# Mutating a nanobody against human TLR5

The target was a domain of human Toll-like receptor 5 (TLR5), the innate immune receptor for bacterial flagellin.

Target sequence: YKYDAYLCFSSKDFTWVQNALLKHLDTQYSDQNRFNLCFEERDFVPGENRIANIQDAIWNSRKIVCLVSRHFLRDGWCLEAFSYAQGRCLSDLNSALIMVVVGSLSQYQLMKHQSIRGFVQKQQYLRWPEDLQDVGWFLHKLSQQI

Starting nanobody: EVQLVESGGGLVQPGGSLRLSCAASGFTFSDYAMGWFRQAPGQEREFVALISWSGGSTDYSDSAKGRFTISRDNAKNTVYLQMNSLKPEDTGVYFCAATEYIWDSSGTYDYWGQGTQVTVSS

Predicted complex (target, then binder):
């Protein structure tokens, strides 16, 4: 695989993703970090079809990490990427898709969205912690799943 | 329209106390973590305190720890900062801020208030 993980998130979340995840995980942010990550704002080919870029990122990445916020759930491209990544996981018989819930989204609110409902029903997701003291532990746990 | 309106600032002597309030409207308050920041003249804005959306978790800057207490009342859509043992270096404009994310000192906040002036001088 070209990438350890493709990070799928709404562009509205980018500043948070950069500060909370990329600075701690991505090798281009620090050579002490572990992972060669892919994300749209840096790695997508300008002028290419957006669907083609998403599909290439999913197939060229060992893992797909979807950062499910309220912005993600309101973005049709993010939901399409989630659905496409699920199709790959079924084909490979491996769980390559990691779902991370960000913010105060309840299971009831998550269940309203057909694209993610299977993961939500099985409780197959991580929650970004409410307590800042738990962020270090969460990053370690996420790193072990990638 | 989202609005965050701070109040309770003023002039106080060293060692005194103030209670800041921030009234929120235009969004579901209980879905948001809330923070207080301050900015002295000629300085960058700095983190003071934060509280999670449920109120179950708080954090403070080193300068605020032990002297300031952040709290929230989700029924009144209001966040508070109780400031005790005030020092001249606490002088500045205090801003409340709101975010849907787990907050940090890097300023990942969606909404900001206009600020309230706090002046600590003898």
């Amino acid at each position: 695989y070209k990438y350890d993980a493709y990070l799928c998130f709404s562009s509205k979340d980018f500043t948070w993703v950069q500060n909370a995840l990329l600075k701690h995980l991505d090798t281009q942010y620090s050579d002490q970090n572990r992972f060669n990550l892919c994300f749209e704002e840096r790695d997508f080919v300008p002028g290419e079809n957006r669907i083609a870029n998403i599909q290439d990122a999913i197939w060229n990445s060992r893992k797909i990490v979807c950062l499910v916020s309220r912005h993600f759930l309101r973005d049709g491209w993010c939901l399409e990427a989630f659905s496409y990544a699920q199709g790959r996981c079924l084909s490979d018989l491996n769980s390559a898709l990691i779902m991370v819930v960000v913010g105060s989204l309840s299971q009831y609110q998550l269940m309203k969205h057909q694209s993610i409902r299977g993961f939500v029903q099985k409780q197959q997701y991580l929650r970004w912690p409410e307590d800042l003291q738990d962020v270090g532990w969460f990053l370690h746990k996420l790193s072990q799943q990638i | 329209e989202v609005q965050l309106v701070e109040s309770g600032g003023g002039l106080v002597q060293p060692g005194g106390s103030l209670r800041l309030s921030c009234a929120a409207s235009g969004f579901t308050f209980s879905d948001y973590a809330m923070g207080w920041f301050r900015q002295a003249p000629g300085q960058e804005r700095e983190f003071v305190a934060l509280i999670s959306w449920s109120g179950g978790s708080t954090d403070y800057s080193d300068s605020a720890k032990g002297r300031f207490t952040i709290s929230r009342d989700n029924a009144k859509n209001t966040v508070y900062l109780q400031m005790n043992s005030l020092k001249p270096e606490d002088t500045g404009v205090y801003f409340c801020a709101a975010t849907e994310y787990i907050w940090d000192s890097s300023g990942t906040y969606d909404y900001w208030g206009q600020g309230t002036q706090v002046t600590v001088s003898s």

All structures and binding effects here were inferred by computation, not observed in experiments. Residues are numbered sequentially along each chain, without an antibody numbering scheme.

The site combined helices, loops and a strand. In the starting model, the binder's D31 in CDR1 formed a salt bridge with target R70. In CDR2, S52, S54 and S57 hydrogen-bonded to the target's acidic E130–D131 loop, while W53 lay against target G103, S104 and E130. In CDR3, Y101 contacted target D13, W16 and V102, and I102 rested on target E130 and L132.

## Design 1: L50Y, I102L and W103Y

The L50Y/I102L/W103Y variant showed poorer predicted binding than the starting nanobody. In CDR2, Y50 reached target L132, where leucine had made no lasting contact. In CDR3, L102 shifted from target L132 toward W128 and P129, and Y103 settled against L132 with a backbone hydrogen bond to target W16.

Binder S106 gained a hydrogen bond to target N19, but S57 lost target D131 and Y101 lost target V102. Those losses may have outweighed the gains. The starting nanobody remained the working design.

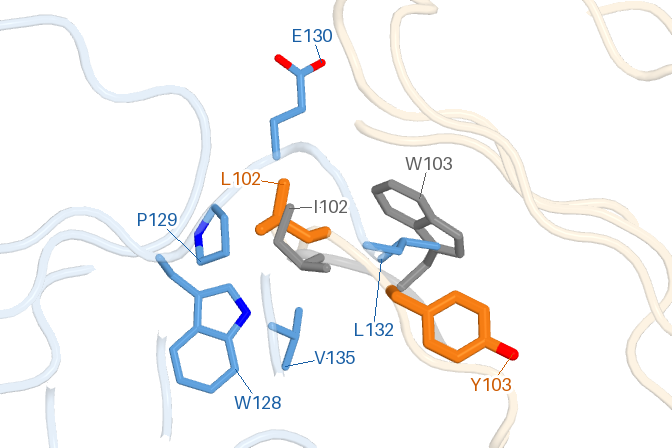
I102L and W103Y beside target W128, P129, E130, L132 and V135, with old side chains gray, new ones orange and target residues blue. In every panel, a dashed line is a polar contact in that particular model; the text follows the consensus of the predictions, so the two can differ.

## Design 2: T99V and W103Y

Introducing T99V and W103Y into CDR3 greatly raised predicted affinity. Whereas W103 had only grazed target L132, Y103 lay against the helical target residues W16, N19 and A20 and hydrogen-bonded to N19. Binder Y101 also picked up target G103.

Tyrosine's smaller ring and hydroxyl plausibly suited this partly polar patch. Position 99 made no lasting contact before or after, but valine could have influenced the loop's shape. W103Y had also appeared in design 1, so it could not take sole credit. Both mutations entered the working design.

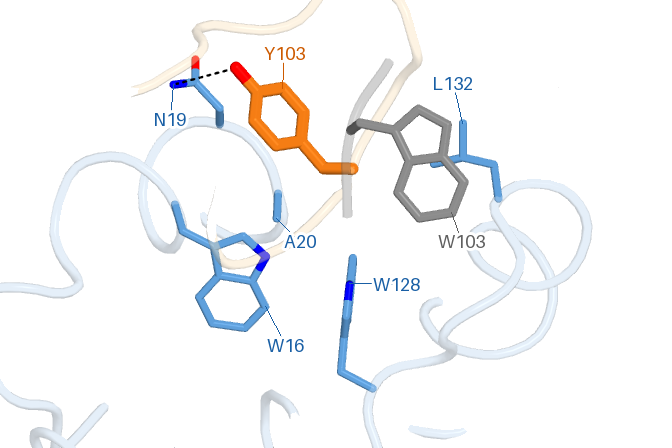
W103Y near target W16, N19, A20, W128 and L132, with the old binder superimposed on the new pose.

## Design 3: I102R

For the I102R variant, modelled binding deteriorated. Arginine kept isoleucine's backbone hydrogen bond to target W128 and its contact with L132, but formed no salt bridge with the acidic loop nearby. Binder Y101 gained target S69, while Y103 lost its hydrogen bond to target N19. An unpaired charge beside a leucine may have been the cost, and I102 stayed.

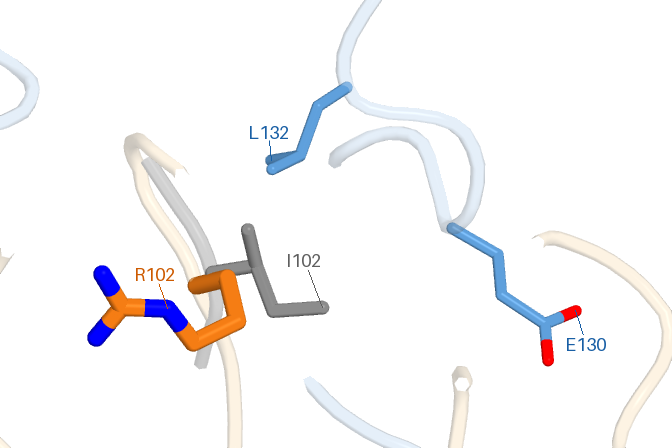
I102R beside target E130 and L132.

## Design 4: F27R

With F27R in CDR1, predicted binding suffered. Neither side chain engaged the target consistently, and binder Y32 even gained a hydrogen bond to target R70, so the contacts did not explain the result. Phenylalanine here often supports the CDR1 fold, which arginine might have disturbed. The mutation was dropped.

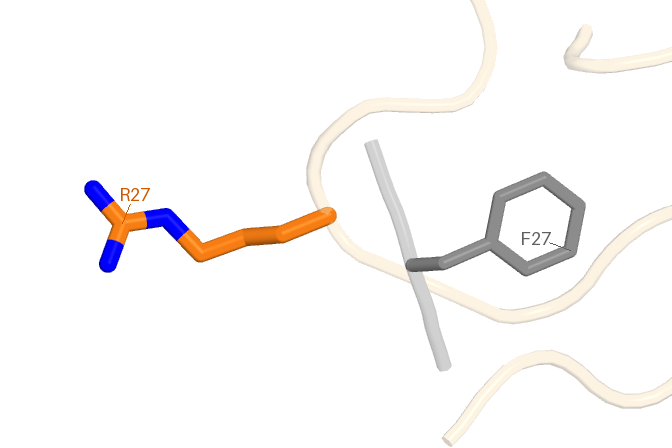
F27R with the old binder superimposed on the new pose and no target residue close enough to draw.

## Design 5: S52H, I102D and Y103M

For the S52H/I102D/Y103M variant, computed affinity fell far below that of the working design. The complex could not be modelled reliably, leaving the new contacts unknown.

The mutations removed the CDR2 serine bonded to target E130 and the CDR3 ring lying on target W16, N19 and A20. They also put an acid where isoleucine had met target L132, near E130 and D131. Any of these could have hurt, and none was kept.

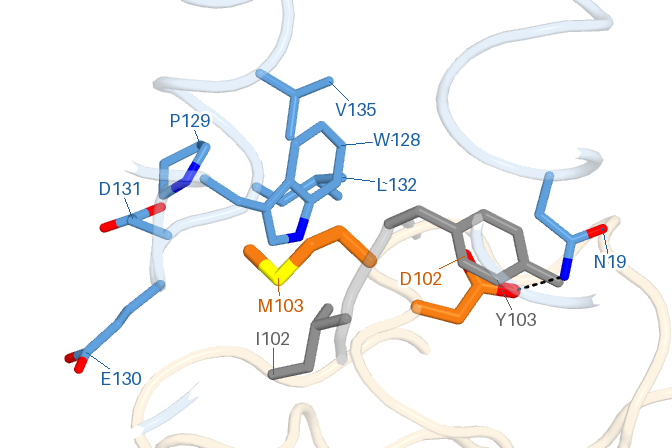
Y103M and I102D with target N19, W128, P129, E130, D131, L132 and V135.

## Design 6: V99P

The V99P variant showed sharply reduced predicted binding. Valine had made no lasting target contact, yet with proline no dependable binding arrangement emerged. Proline restricts the backbone and lacks an amide hydrogen, so it may have distorted the base of CDR3 in a way that threonine and valine did not. V99 stayed.

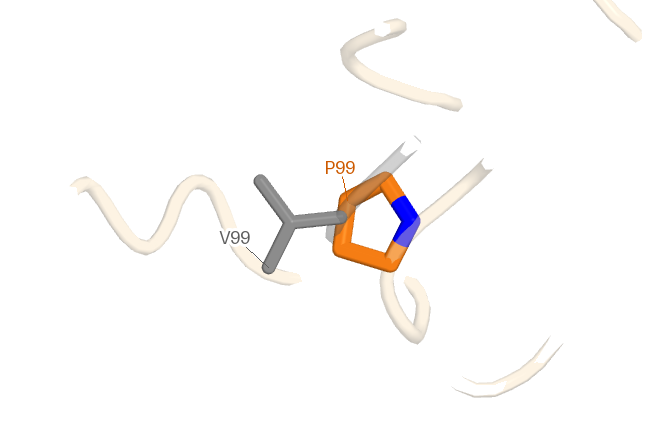
V99P, with no target residue near enough to show.

## Design 7: V99T and E100Y

The V99T/E100Y variant showed much poorer modelled binding. In CDR3, E100 had formed a salt bridge with target R70 and a hydrogen bond with H71, despite sitting near the like charge of target D13. Y100 instead lay against target S69, R70, V102 and G103 and hydrogen-bonded to the backbones of R70 and V102. Binder Y101 lost target G103, and position 99 still had no stable contact.

The added packing may have been a poor trade for the salt bridge, although reverting position 99 could also have contributed. Neither mutation was kept.

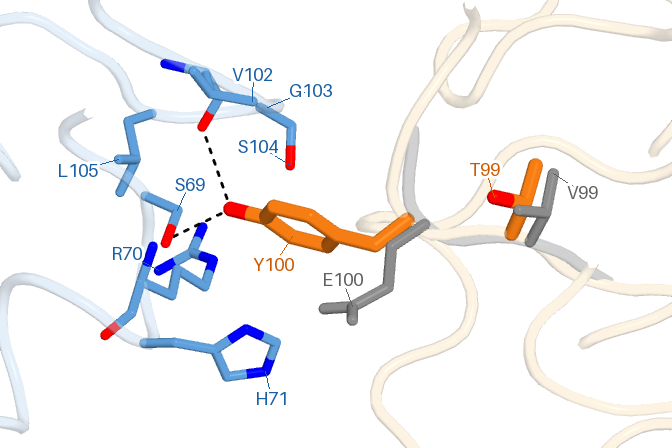
E100Y and V99T with target S69, R70, H71, V102, G103, S104 and L105.

## Design 8: A33Y, S105A, S106T and T108L

Introducing A33Y, S105A, S106T and T108L raised predicted affinity. Two previously idle positions joined the interface: Y33 in CDR1 lay against target E130 and hydrogen-bonded to its backbone, and L108 in CDR3 met target T15. Position 105 still only brushed target L132, and 106 remained unengaged.

Binder Y101 gained target S69, while the hydrogen bonds from E100 to target H71 and from Y103 to target N19 disappeared. Tyrosine's longer reach was a plausible source of the gain, but it was never tested alone. All four mutations joined the working design.

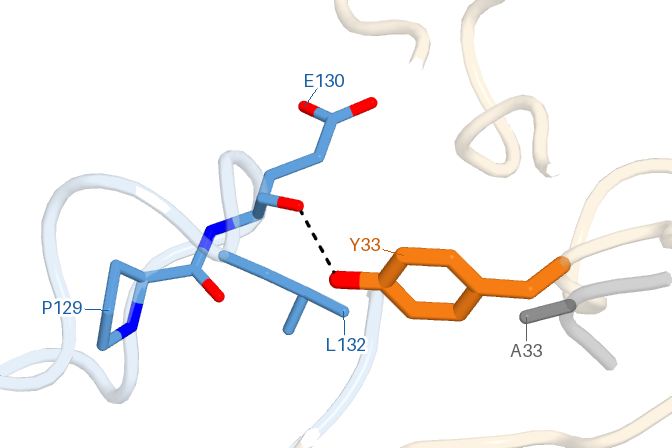
A33Y beside target P129, E130 and L132.

## Design 9: D59L and T106E

For the D59L/T106E variant, predicted binding persisted essentially unchanged. In CDR2, D59 had skimmed target L132 and Q133, and leucine made firmer contact with Q133. Position 106 still found no partner, and binder D31 lost its packing against target R70. Leucine against a polar side chain probably offered little, and neither mutation was adopted.

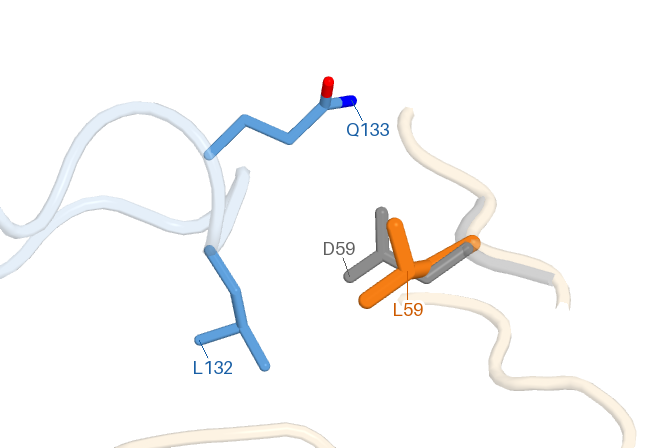
D59L beside target L132 and Q133.

## Design 10: L108R

With L108R, modelled binding was largely unaffected. Arginine only grazed target T15, where leucine had sat snugly, while binder Y103 firmed up against target W16. This suggested that close contact with T15 was dispensable. The working design kept L108.

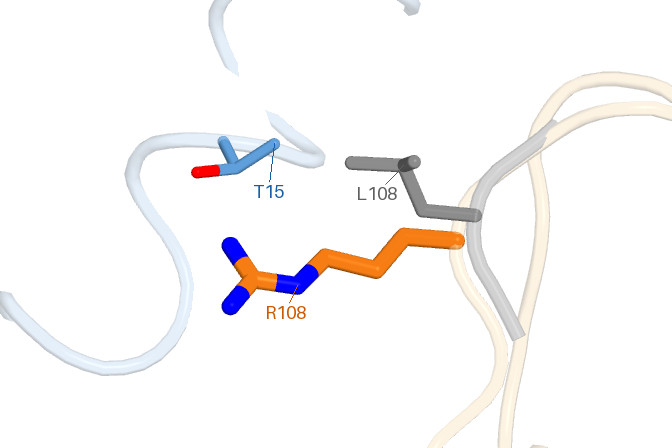
L108R beside target T15.

## Design 11: D104E and L108E

For the D104E/L108E variant, computed affinity stayed about level with the working design. Either acid at CDR3 position 104 merely brushed target L132, and E108 loosened the contact with target T15. Binder D31 traded packing against target R70 for a backbone hydrogen bond to target S104, and Y103 again firmed up against target W16.

Position 108 had now tolerated both charges, as might be expected at an interface edge. Neither mutation was carried forward.

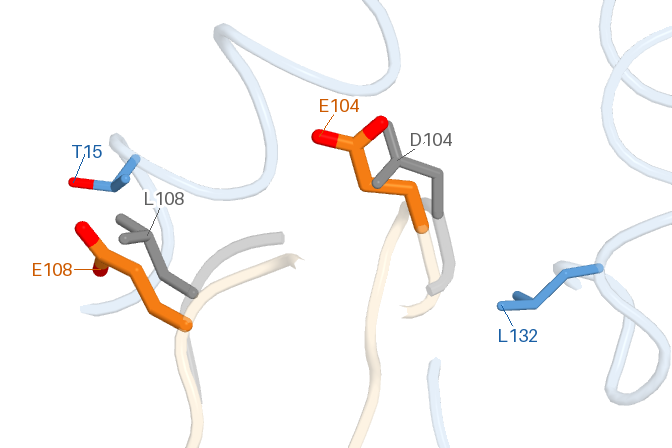
L108E and D104E with target T15 and L132.

## Design 12: Y101L

The Y101L variant showed roughly unchanged predicted binding. Leucine still lay against target D13, W16 and V102, but gave up tyrosine's hydrogen bond to D13 and its reach to S69 and G103. Binder I102 gained a backbone hydrogen bond to target W16, which may have compensated. Hydrophobic bulk seemed to matter more here than the hydroxyl. Y101 stayed.

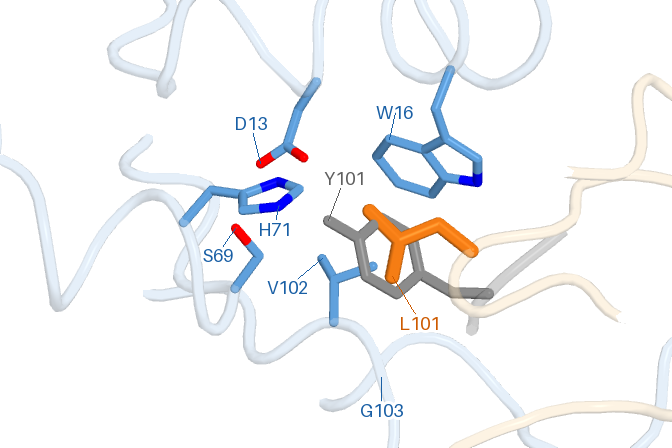
Y101L among target D13, W16, S69, H71, V102 and G103.

## Design 13: I102M and G107Q

The I102M/G107Q variant showed slightly better predicted binding. M102 preserved the contact with target L132 and the backbone hydrogen bond to W128, and added one to W16. Binder Y101 left target D13 and hydrogen-bonded to the backbone of R70, while Y103 settled against target W16.

Flexible, uncharged methionine may have let CDR3 seat a little better. Position 107 made no lasting contact either way, but replacing glycine could have stiffened the loop. Both mutations entered the working design.

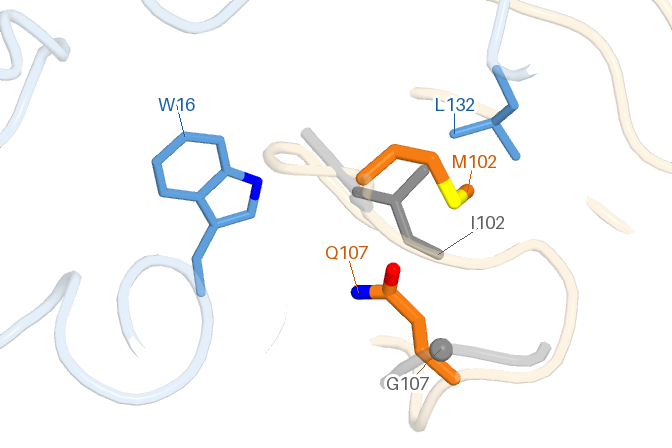
I102M and G107Q with target W16 and L132.

## Design 14: E100W

Introducing E100W greatly lowered predicted affinity. Tryptophan rested against target H71, and the salt bridge to R70 was gone. Binder Y101 lost target S69 and its hydrogen bond to the R70 backbone, and M102 lost its bond to target W16.

As in design 7, an aromatic replacement for E100 accompanied a large loss, suggesting that the site preferred the charge, disfavored the bulk, or both. E100 stayed.

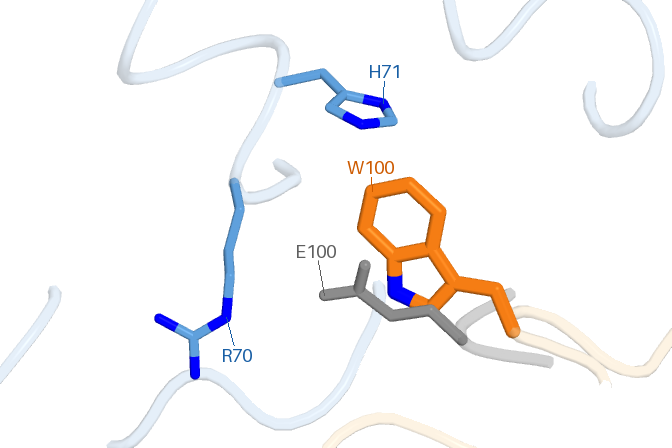
E100W beside target R70 and H71.

## The resulting nanobody

Design 13 was the best overall, with far better predicted binding than the start and a confidently modelled interface. It carried A33Y, T99V, I102M, W103Y, S105A, S106T, G107Q and T108L.

Final sequence: EVQLVESGGGLVQPGGSLRLSCAASGFTFSDYYMGWFRQAPGQEREFVALISWSGGSTDYSDSAKGRFTISRDNAKNTVYLQMNSLKPEDTGVYFCAAVEYMYDATQLYDYWGQGTQVTVSS

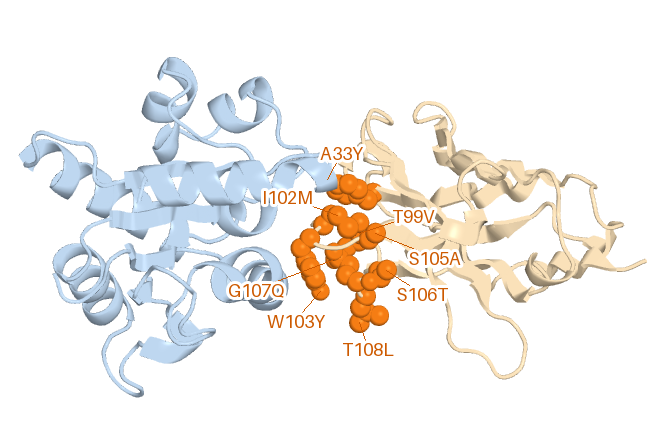
The whole final complex, with TLR5 pale blue, the nanobody pale orange and side chains that differ from the start as orange spheres.

## What this target wants from a binder

The predictions favored acidic binder residues at 31 and 100 facing target R70, with the stronger evidence for E100. Around target E130 and D131, the best model used hydroxyl groups from Y33, S52, S54 and S57, with W53 providing aromatic packing. Most of those residues were never varied alone.

In CDR3, the predictions favored hydrophobic bulk at 101 against target W16 and V102, an uncharged methionine or isoleucine at 102 against target L132, and tyrosine at 103 against target W16, N19 and A20, accompanied by valine at 99. Binder positions 59, 104, 106 and 108 appeared tolerant.

They disfavored aromatics at 100, proline at 99, arginine at 27 or 102, and the S52H/I102D/Y103M combination. Extra contacts did not reliably improve predicted binding, and positions with no stable target contact were not always safe to mutate.